The target is a helix-turn-helix domain-containing protein from a Nitrososphaeria archaeon.

Target sequence: MQLPSEIEARYVLPALRALVAKKLVLEKGYTQEKAAKAVGVTQAAISNYIRGVRGFRTYWENNPIVLKYVDKIVELIVSKSDPKEITKEFNQMLTELRRAGVLCRLHRNVEPFVDTSECNICFE

Starting minibinder sequence: SSREEDLEEILEEAMERIEEEGATSFEEILNVAASTIGYFLAAVNDKYVIDYKEMMALRDRIIEKKEKEYPDMTDPEEMTRFILNELMDHFQ

Predicted complex (target, then binder):
């Protein structure tokens, strides 16, 4: 069984960073190169995310918690705010997603061959 | 969206993950493919939670079918495509 932090690192954070970068490009006039540097992702990741074909690539943008924090993070980047403030918003977003049960539901579905029926770790 | 479009999207994601994790055996690839479909199912229905016992039974059937019908299949993309078709048939 993967740790909650491993699930976040593998499935959640890359997608959330790519979504921030997508909004920088599409809404704030950033080039993909500038957005990639601002968020710490590759240009390929941004291009794939902007293509927005199916659920993997649009999954997170329909979540109201994600939209609230991503919009705030975009504004912090554009205003050239302290990087520590951006980090705090990412951490708070993850905290709210955990509290809403989003991480635990995702964890169960991405580890289908692990018996999680009596495990409470993902709900904390 | 069509089944073929869903298959290709899931396959693309699974192959990226397989490369990242260094998965090479059929069972390792099956784990990655099942994880990828689990993510897809969560994305299209945010209340969906996969059933562990159902998935273990499906895993065993897929392994048995591969061994009986396709014992010489060793290419990772072929194995992934085979697994995804079996899983998608199950989930419709």
């Amino acid at each position: 069984m993967q740790l909650p932090s491993e699930i976040e690192a593998r499935y959640v954070l890359p997608a959330l960073r790519a979504l921030v970068a997508k909004k920088l490009v599409l809404e704030k006039g950033y080039t993909q190169e500038k957005a990639a540097k601002a968020v710490g992702v590759t240009q390929a990741a941004i291009s794939n995310y902007i293509r927005g074909v199916r659920g993997f690539r649009t999954y997170w943008e329909n979540n109201p918690i994600v939209l609230k924090y991503v919009d705030k993070i975009v504004e912090l980047i554009v205003s050239k705010s302290d990087p520590k403030e951006i980090t705090k918003e990412f951490n708070q977003m993850l905290t709210e997603l955990r509290r809403a049960g989003v991480l635990c539901r995702l964890h169960r579905n991405v580890e289908p061959f692990v018996d999680t029926s009596e495990c409470n770790i993902c709900f904390e | 969206s069509s089944r073929e479009e869903d298959l290709e999207e899931i396959l693309e994601e699974a192959m990226e993950r397989i490369e990242e994790e260094g998965a090479t055996s059929f069972e390792e690839i099956l784990n990655v493919a099942a994880s990828t479909i689990g993510y897809f199912l969560a994305a299209v229905n945010d209340k969906y939670v996969i059933d562990y016992k159902e998935m273990m039974a499906l895993r065993d059937r897929i392994i048995e079918k591969k061994e009986k019908e396709y014992p010489d299949m060793t290419d990772p993309e072929e194995m992934t495509r085979f697994i995804l078709n079996e899983l998608m048939d199950h989930f419709q």

All structures and binding effects described here are computed predictions that await experimental testing.

## Round 1: binder positions 1 and 42

The predicted binding call for S to E at position 1 with A to Y at position 42 is no change, so the starting design remains the current lead. On the binder's second helix, A42 touches target N109, whereas tyrosine also reaches R105 and L106 and hydrogen-bonds to Y59 and the V102 backbone. Residue 1 stays peripheral. Binder A43 loses contact with target Y59, which may offset the additions.

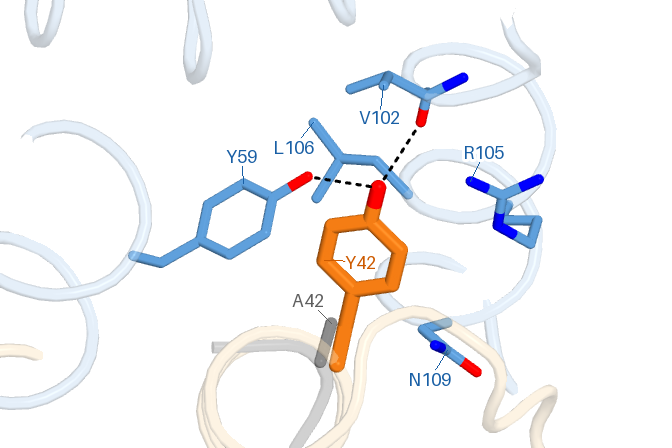
A to Y at position 42, with the old side chain gray, the new one orange, and target Y59, V102, R105, L106 and N109 blue. Only one of the repeated predictions is pictured each time, with dashes for its possible hydrogen bonds; the text goes by what most predictions agree on, which may be fewer bonds.

## Round 2: binder positions 34 and 48

Following A to D at position 34 and Y to S at position 48, predicted affinity decreases sharply. In the current lead, helical A34 rests against target F113, and the backbone of loop residue Y48 hydrogen-bonds to target N109. The variant cannot be placed reliably. A carboxylate beside a hydrophobic ring is plausibly costly, but either substitution could be responsible.

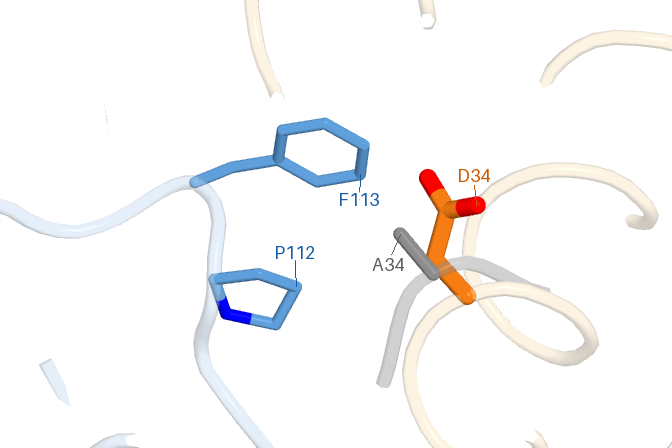
A to D at position 34, beside target P112 and F113.

## Round 3: binder position 45

The variant with N to D at position 45 shows no change in computed affinity and is not kept. Neither loop residue touches the target consistently, which probably explains why the added charge is tolerated.

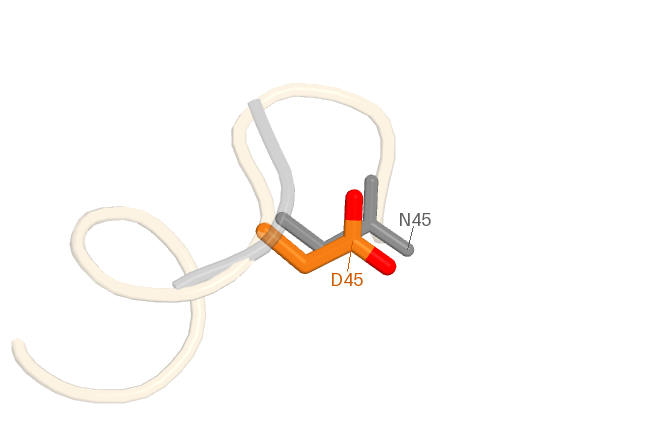
N to D at position 45, with no target residue near enough to draw.

## Round 4: binder positions 38 and 59

Assuming the binder acquires G to A at position 38 and R to P at position 59, the complex is expected to be far less stable. Binder G38 grazes target N109, while binder R59, on the third helix, lies against target F113. No dependable arrangement emerges for the variant. Proline may disrupt the helix, or the new methyl group may crowd the interface.

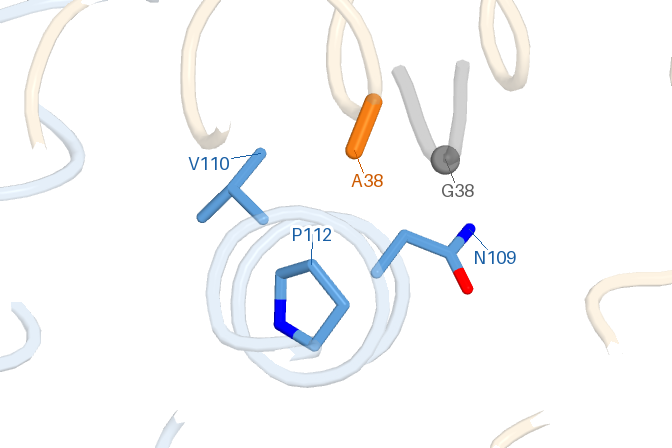
G to A at position 38, near target N109, V110 and P112.

## Round 5: binder positions 6 and 50

For D to E at position 6 with I to V at position 50, the predicted binding call is a gain, and both enter the current lead. Residue 6, on the first helix, has no persistent target contact in either form. Loop residue 50 keeps its backbone hydrogen bond to target N109 and its packing against N109 and P112, while binder Y39 loses touch with target V110. These contacts do not explain the improvement.

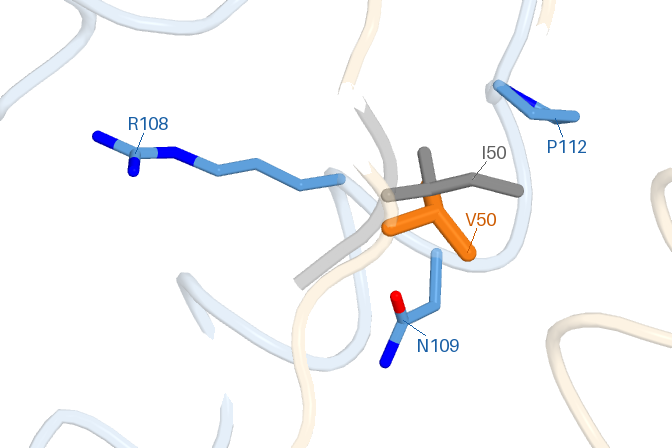
I to V at position 50, with target R108, N109 and P112.

## Round 6: binder positions 43 and 48

Modelled affinity after A to N at position 43 and Y to E at position 48 falls far below that of the current lead. On the second helix, A43 sits against target Y59 and W60; asparagine meets F56 and Y59 instead. The binder's loop also loses backbone hydrogen bonds from residue 48 to target N109 and from D46 to target R105. Poorer helix seating and a loosened loop could both contribute.

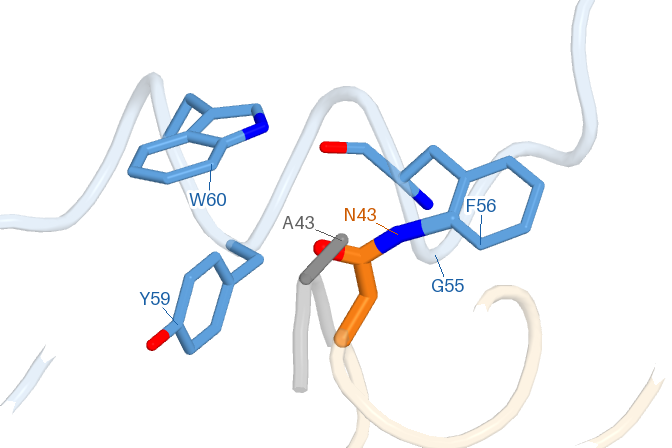
A to N at position 43, among target G55, F56, Y59 and W60.

## Round 7: binder position 42

The variant with A to S at position 42 shows a gain in predicted affinity and becomes the current lead. In the preceding lead's model, alanine contacts target L106. Serine touches target W60 and hydrogen-bonds to N109, suggesting that its hydroxyl finds a useful polar partner while adding little bulk.

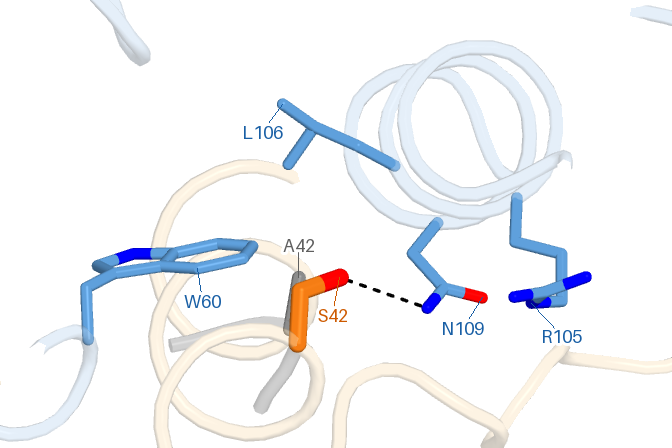
A to S at position 42, with target W60, R105, L106 and N109.

## Round 8: binder positions 43 and 45

With A to E at position 43 and N to D at position 45, the complex is predicted to be much less stable. Residue 43 trades target Y59 and W60 for F56. Although binder D45 gains a backbone hydrogen bond to target R105, binder I10 and E13 lose target F56, and E13 loses its salt bridge to target R57. Since D45 alone is neutral in round 3, the likelier cause is a long, charged side chain in alanine's aromatic niche.

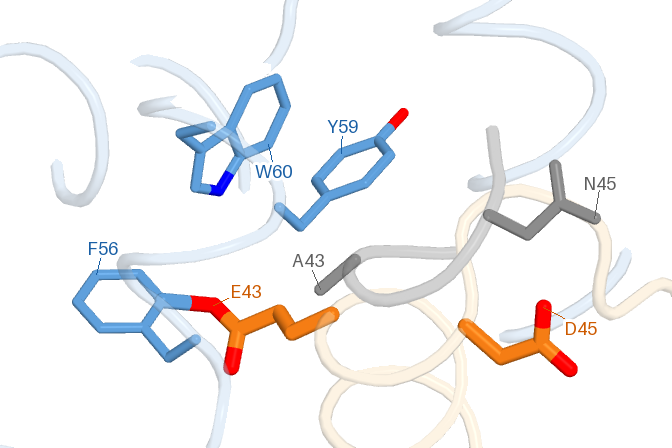
A to E at position 43 and N to D at position 45, with target F56, Y59 and W60.

## Round 9: binder positions 10 and 44

The computed binding call for I to L at position 10 with V to I at position 44 is no change, and neither is retained. Residue 10 still meets target F56, and residue 44 still meets target Y59, as might be expected of exchanges between similar aliphatic side chains.

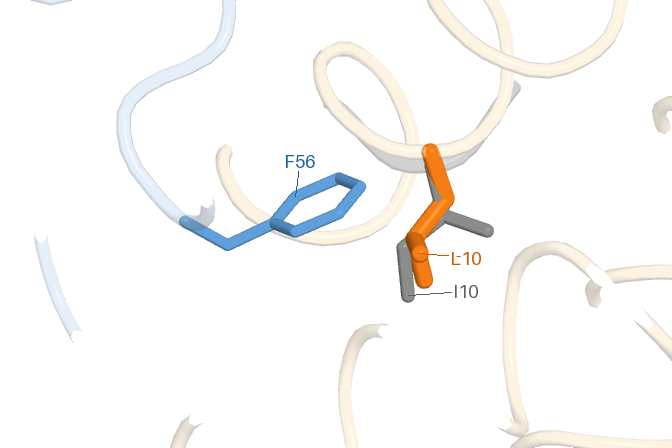
I to L at position 10, beside target F56.

## Round 10: binder positions 39 and 43

Following Y to I at position 39 and A to F at position 43, predicted affinity drops steeply. Binder Y39, on the second helix, nestles among target Y11, F56, R57, W60 and L106 and hydrogen-bonds to the Y11 backbone. Isoleucine, lacking both ring and hydroxyl, reaches only target Y11 and V110. Meanwhile, residue 43 exchanges target W60 for F56. Lost aromatic packing and added bulk are both plausible causes.

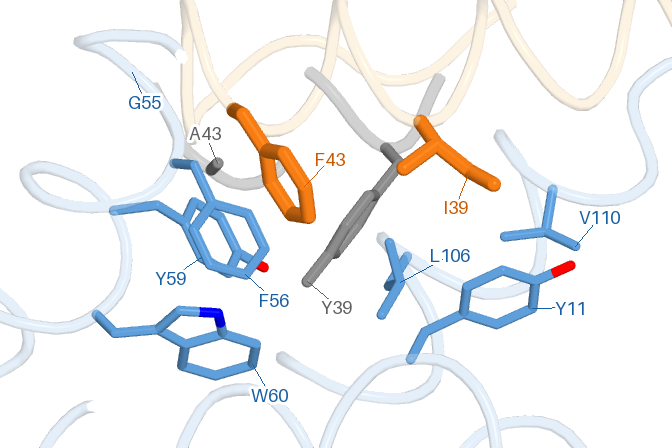
Y to I at position 39 and A to F at position 43, with target residues including Y11, F56, Y59, W60 and V110.

## Round 11: binder positions 9 and 39

The variant combining E to A at position 9 with Y to H at position 39 shows a large loss in computed affinity. Residue 9 still touches target R54, but histidine retains only target Y11 among tyrosine's partners. Binder S42 and A43 also lose target W60. The smaller, more polar ring probably fills this site poorly, although its effect is not isolated.

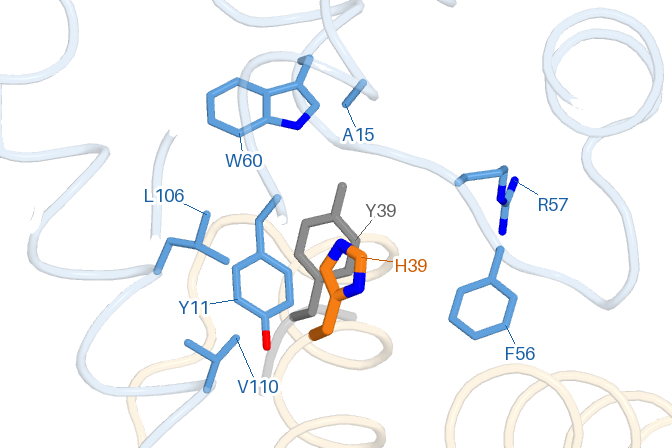
Y to H at position 39, surrounded by target Y11, A15, F56, R57, W60, L106 and V110.

## Round 12: binder position 44

If the binder acquires V to I at position 44 alone, the complex is expected to be as stable as before, and the current lead keeps valine. Both side chains lean on target Y59, so the extra carbon appears to add little, in agreement with round 9.

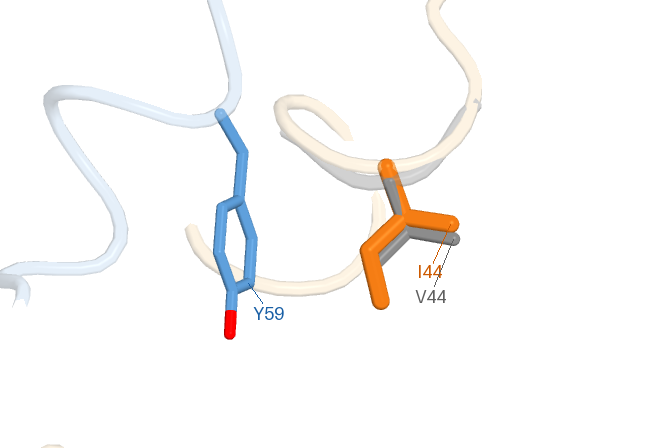
V to I at position 44, next to target Y59.

## Round 13: binder positions 30 and 46

The predicted binding call for L to M at position 30 with D to M at position 46 is a large loss. Residue 30 stays against target F113. In the loop, M46 preserves the backbone hydrogen bond to target R105 and touches Y59, but gives up aspartate's hydrogen bond to N63 and contact with V102. Binder E13 also loses its salt bridge to target R57. Removing a polar anchor may matter, though position 30 cannot be excluded.

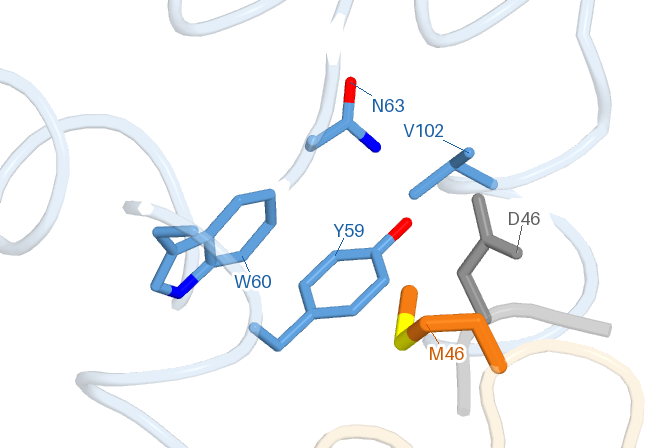
D to M at position 46, with target Y59, W60, N63 and V102.

## Round 14: binder positions 17 and 42

Modelled affinity following R to M at position 17 and S to F at position 42 is maintained, leaving the current lead unchanged. Phenylalanine replaces serine's hydrogen bond with packing across target Y59, W60, V102, R105, L106 and N109. On the first helix, methionine removes a positive charge near target R10 but also a hydrogen bond to target Y11. Binder S35 and Y39 lose their bonds to that residue too, so gains and losses may cancel.

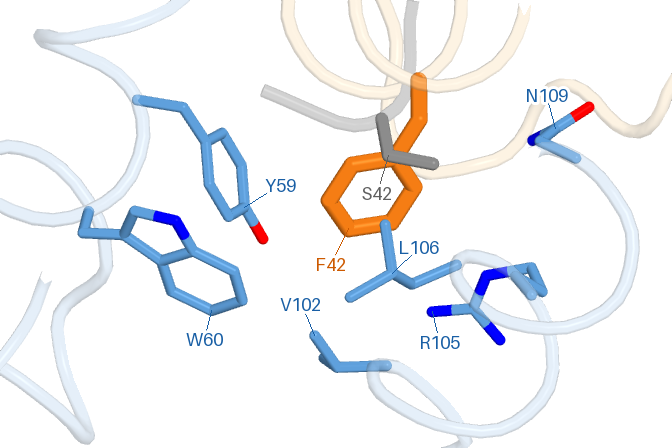
S to F at position 42, among target Y59, W60, V102, R105, L106 and N109.

## Round 15: binder positions 1 and 42

The variant pairing S to Q at position 1 with S to F at position 42 shows a gain in predicted affinity, and both substitutions are carried forward. Glutamine only brushes target R54, whereas phenylalanine spreads over target Y59, V102, R105, L106 and N109. Binder E9 gains a hydrogen bond to the target R54 backbone, although binder E13 loses its salt bridge. Comparison with round 14 suggests that the ring helps when binder R17 is retained, but glutamine may contribute.

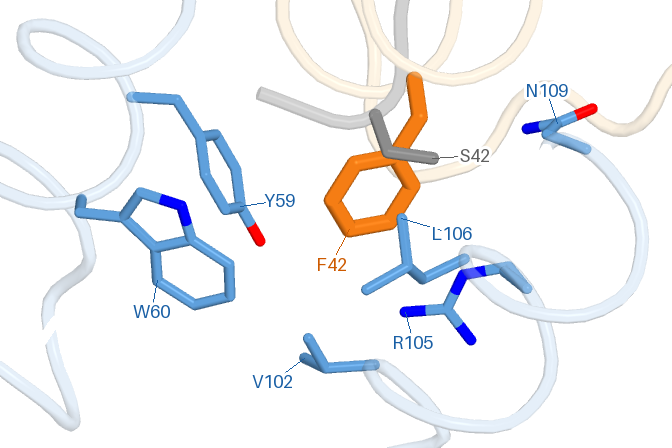
S to F at position 42, facing target Y59, W60, V102, R105, L106 and N109.

## Round 16: binder position 42

Assuming the binder acquires F to N at position 42, the modelled complex is far less stable. Asparagine keeps only target L106 from the ring's broad footprint, and binder D46 loses a hydrogen bond to target Y59. Polarity alone is an unlikely explanation, given serine's earlier benefit. More probably, asparagine supplies neither phenylalanine's packing nor serine's hydrogen bond to target N109.

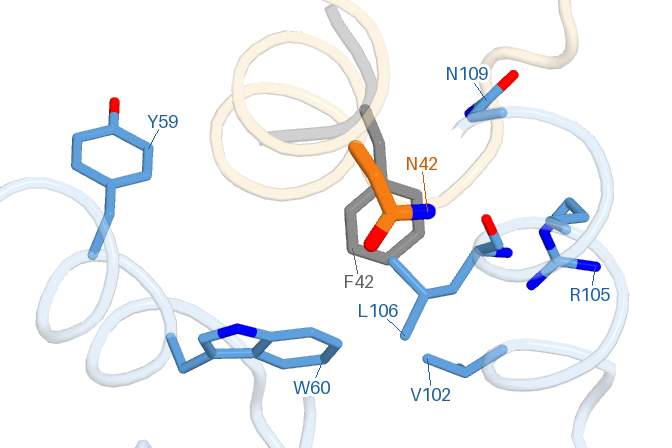
F to N at position 42, with target Y59, W60, V102, R105, L106 and N109.

## The resulting design and the target's preferences

The best design is the lead from round 15, predicted to bind far better than the start. It carries S to Q at position 1, D to E at position 6, A to F at position 42 (by way of serine) and I to V at position 50.

Final sequence: QSREEELEEILEEAMERIEEEGATSFEEILNVAASTIGYFLFAVNDKYVVDYKEMMALRDRIIEKKEKEYPDMTDPEEMTRFILNELMDHFQ

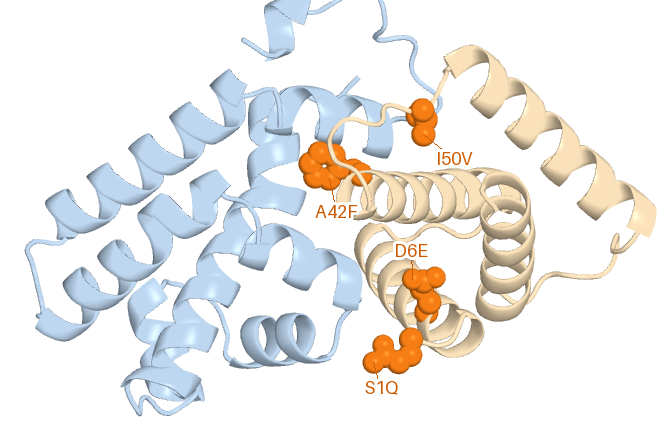
The final complex, with the target pale blue, the binder pale orange and side chains that differ from the start as orange spheres.

The predictions favor a binder whose second helix sets large and small side chains against the target's aromatic surface. Tyrosine suits position 39, where it contacts target Y11, F56, L106 and V110 and hydrogen-bonds to W60. Position 42 does best with phenylalanine alongside binder Q1 and R17, and serine also improves on alanine; an aromatic ring there does not guarantee a gain. Position 43 appears to need a small residue, since every larger replacement accompanies a large predicted loss, albeit always with a second substitution.

Around this core, the favored designs keep polar D46 and the loop's backbone hydrogen bonds to target R105 and N109, while binder L30, A34, M55, M56 and R59 enclose target F113. Similar residues are tolerated at positions 10, 44 and 45. The predictions argue most directly against asparagine at position 42. On the weaker evidence of paired substitutions, they also discourage smaller residues at 39, bulk or charge at 43, methionine at 46, aspartate at 34 and proline at 59.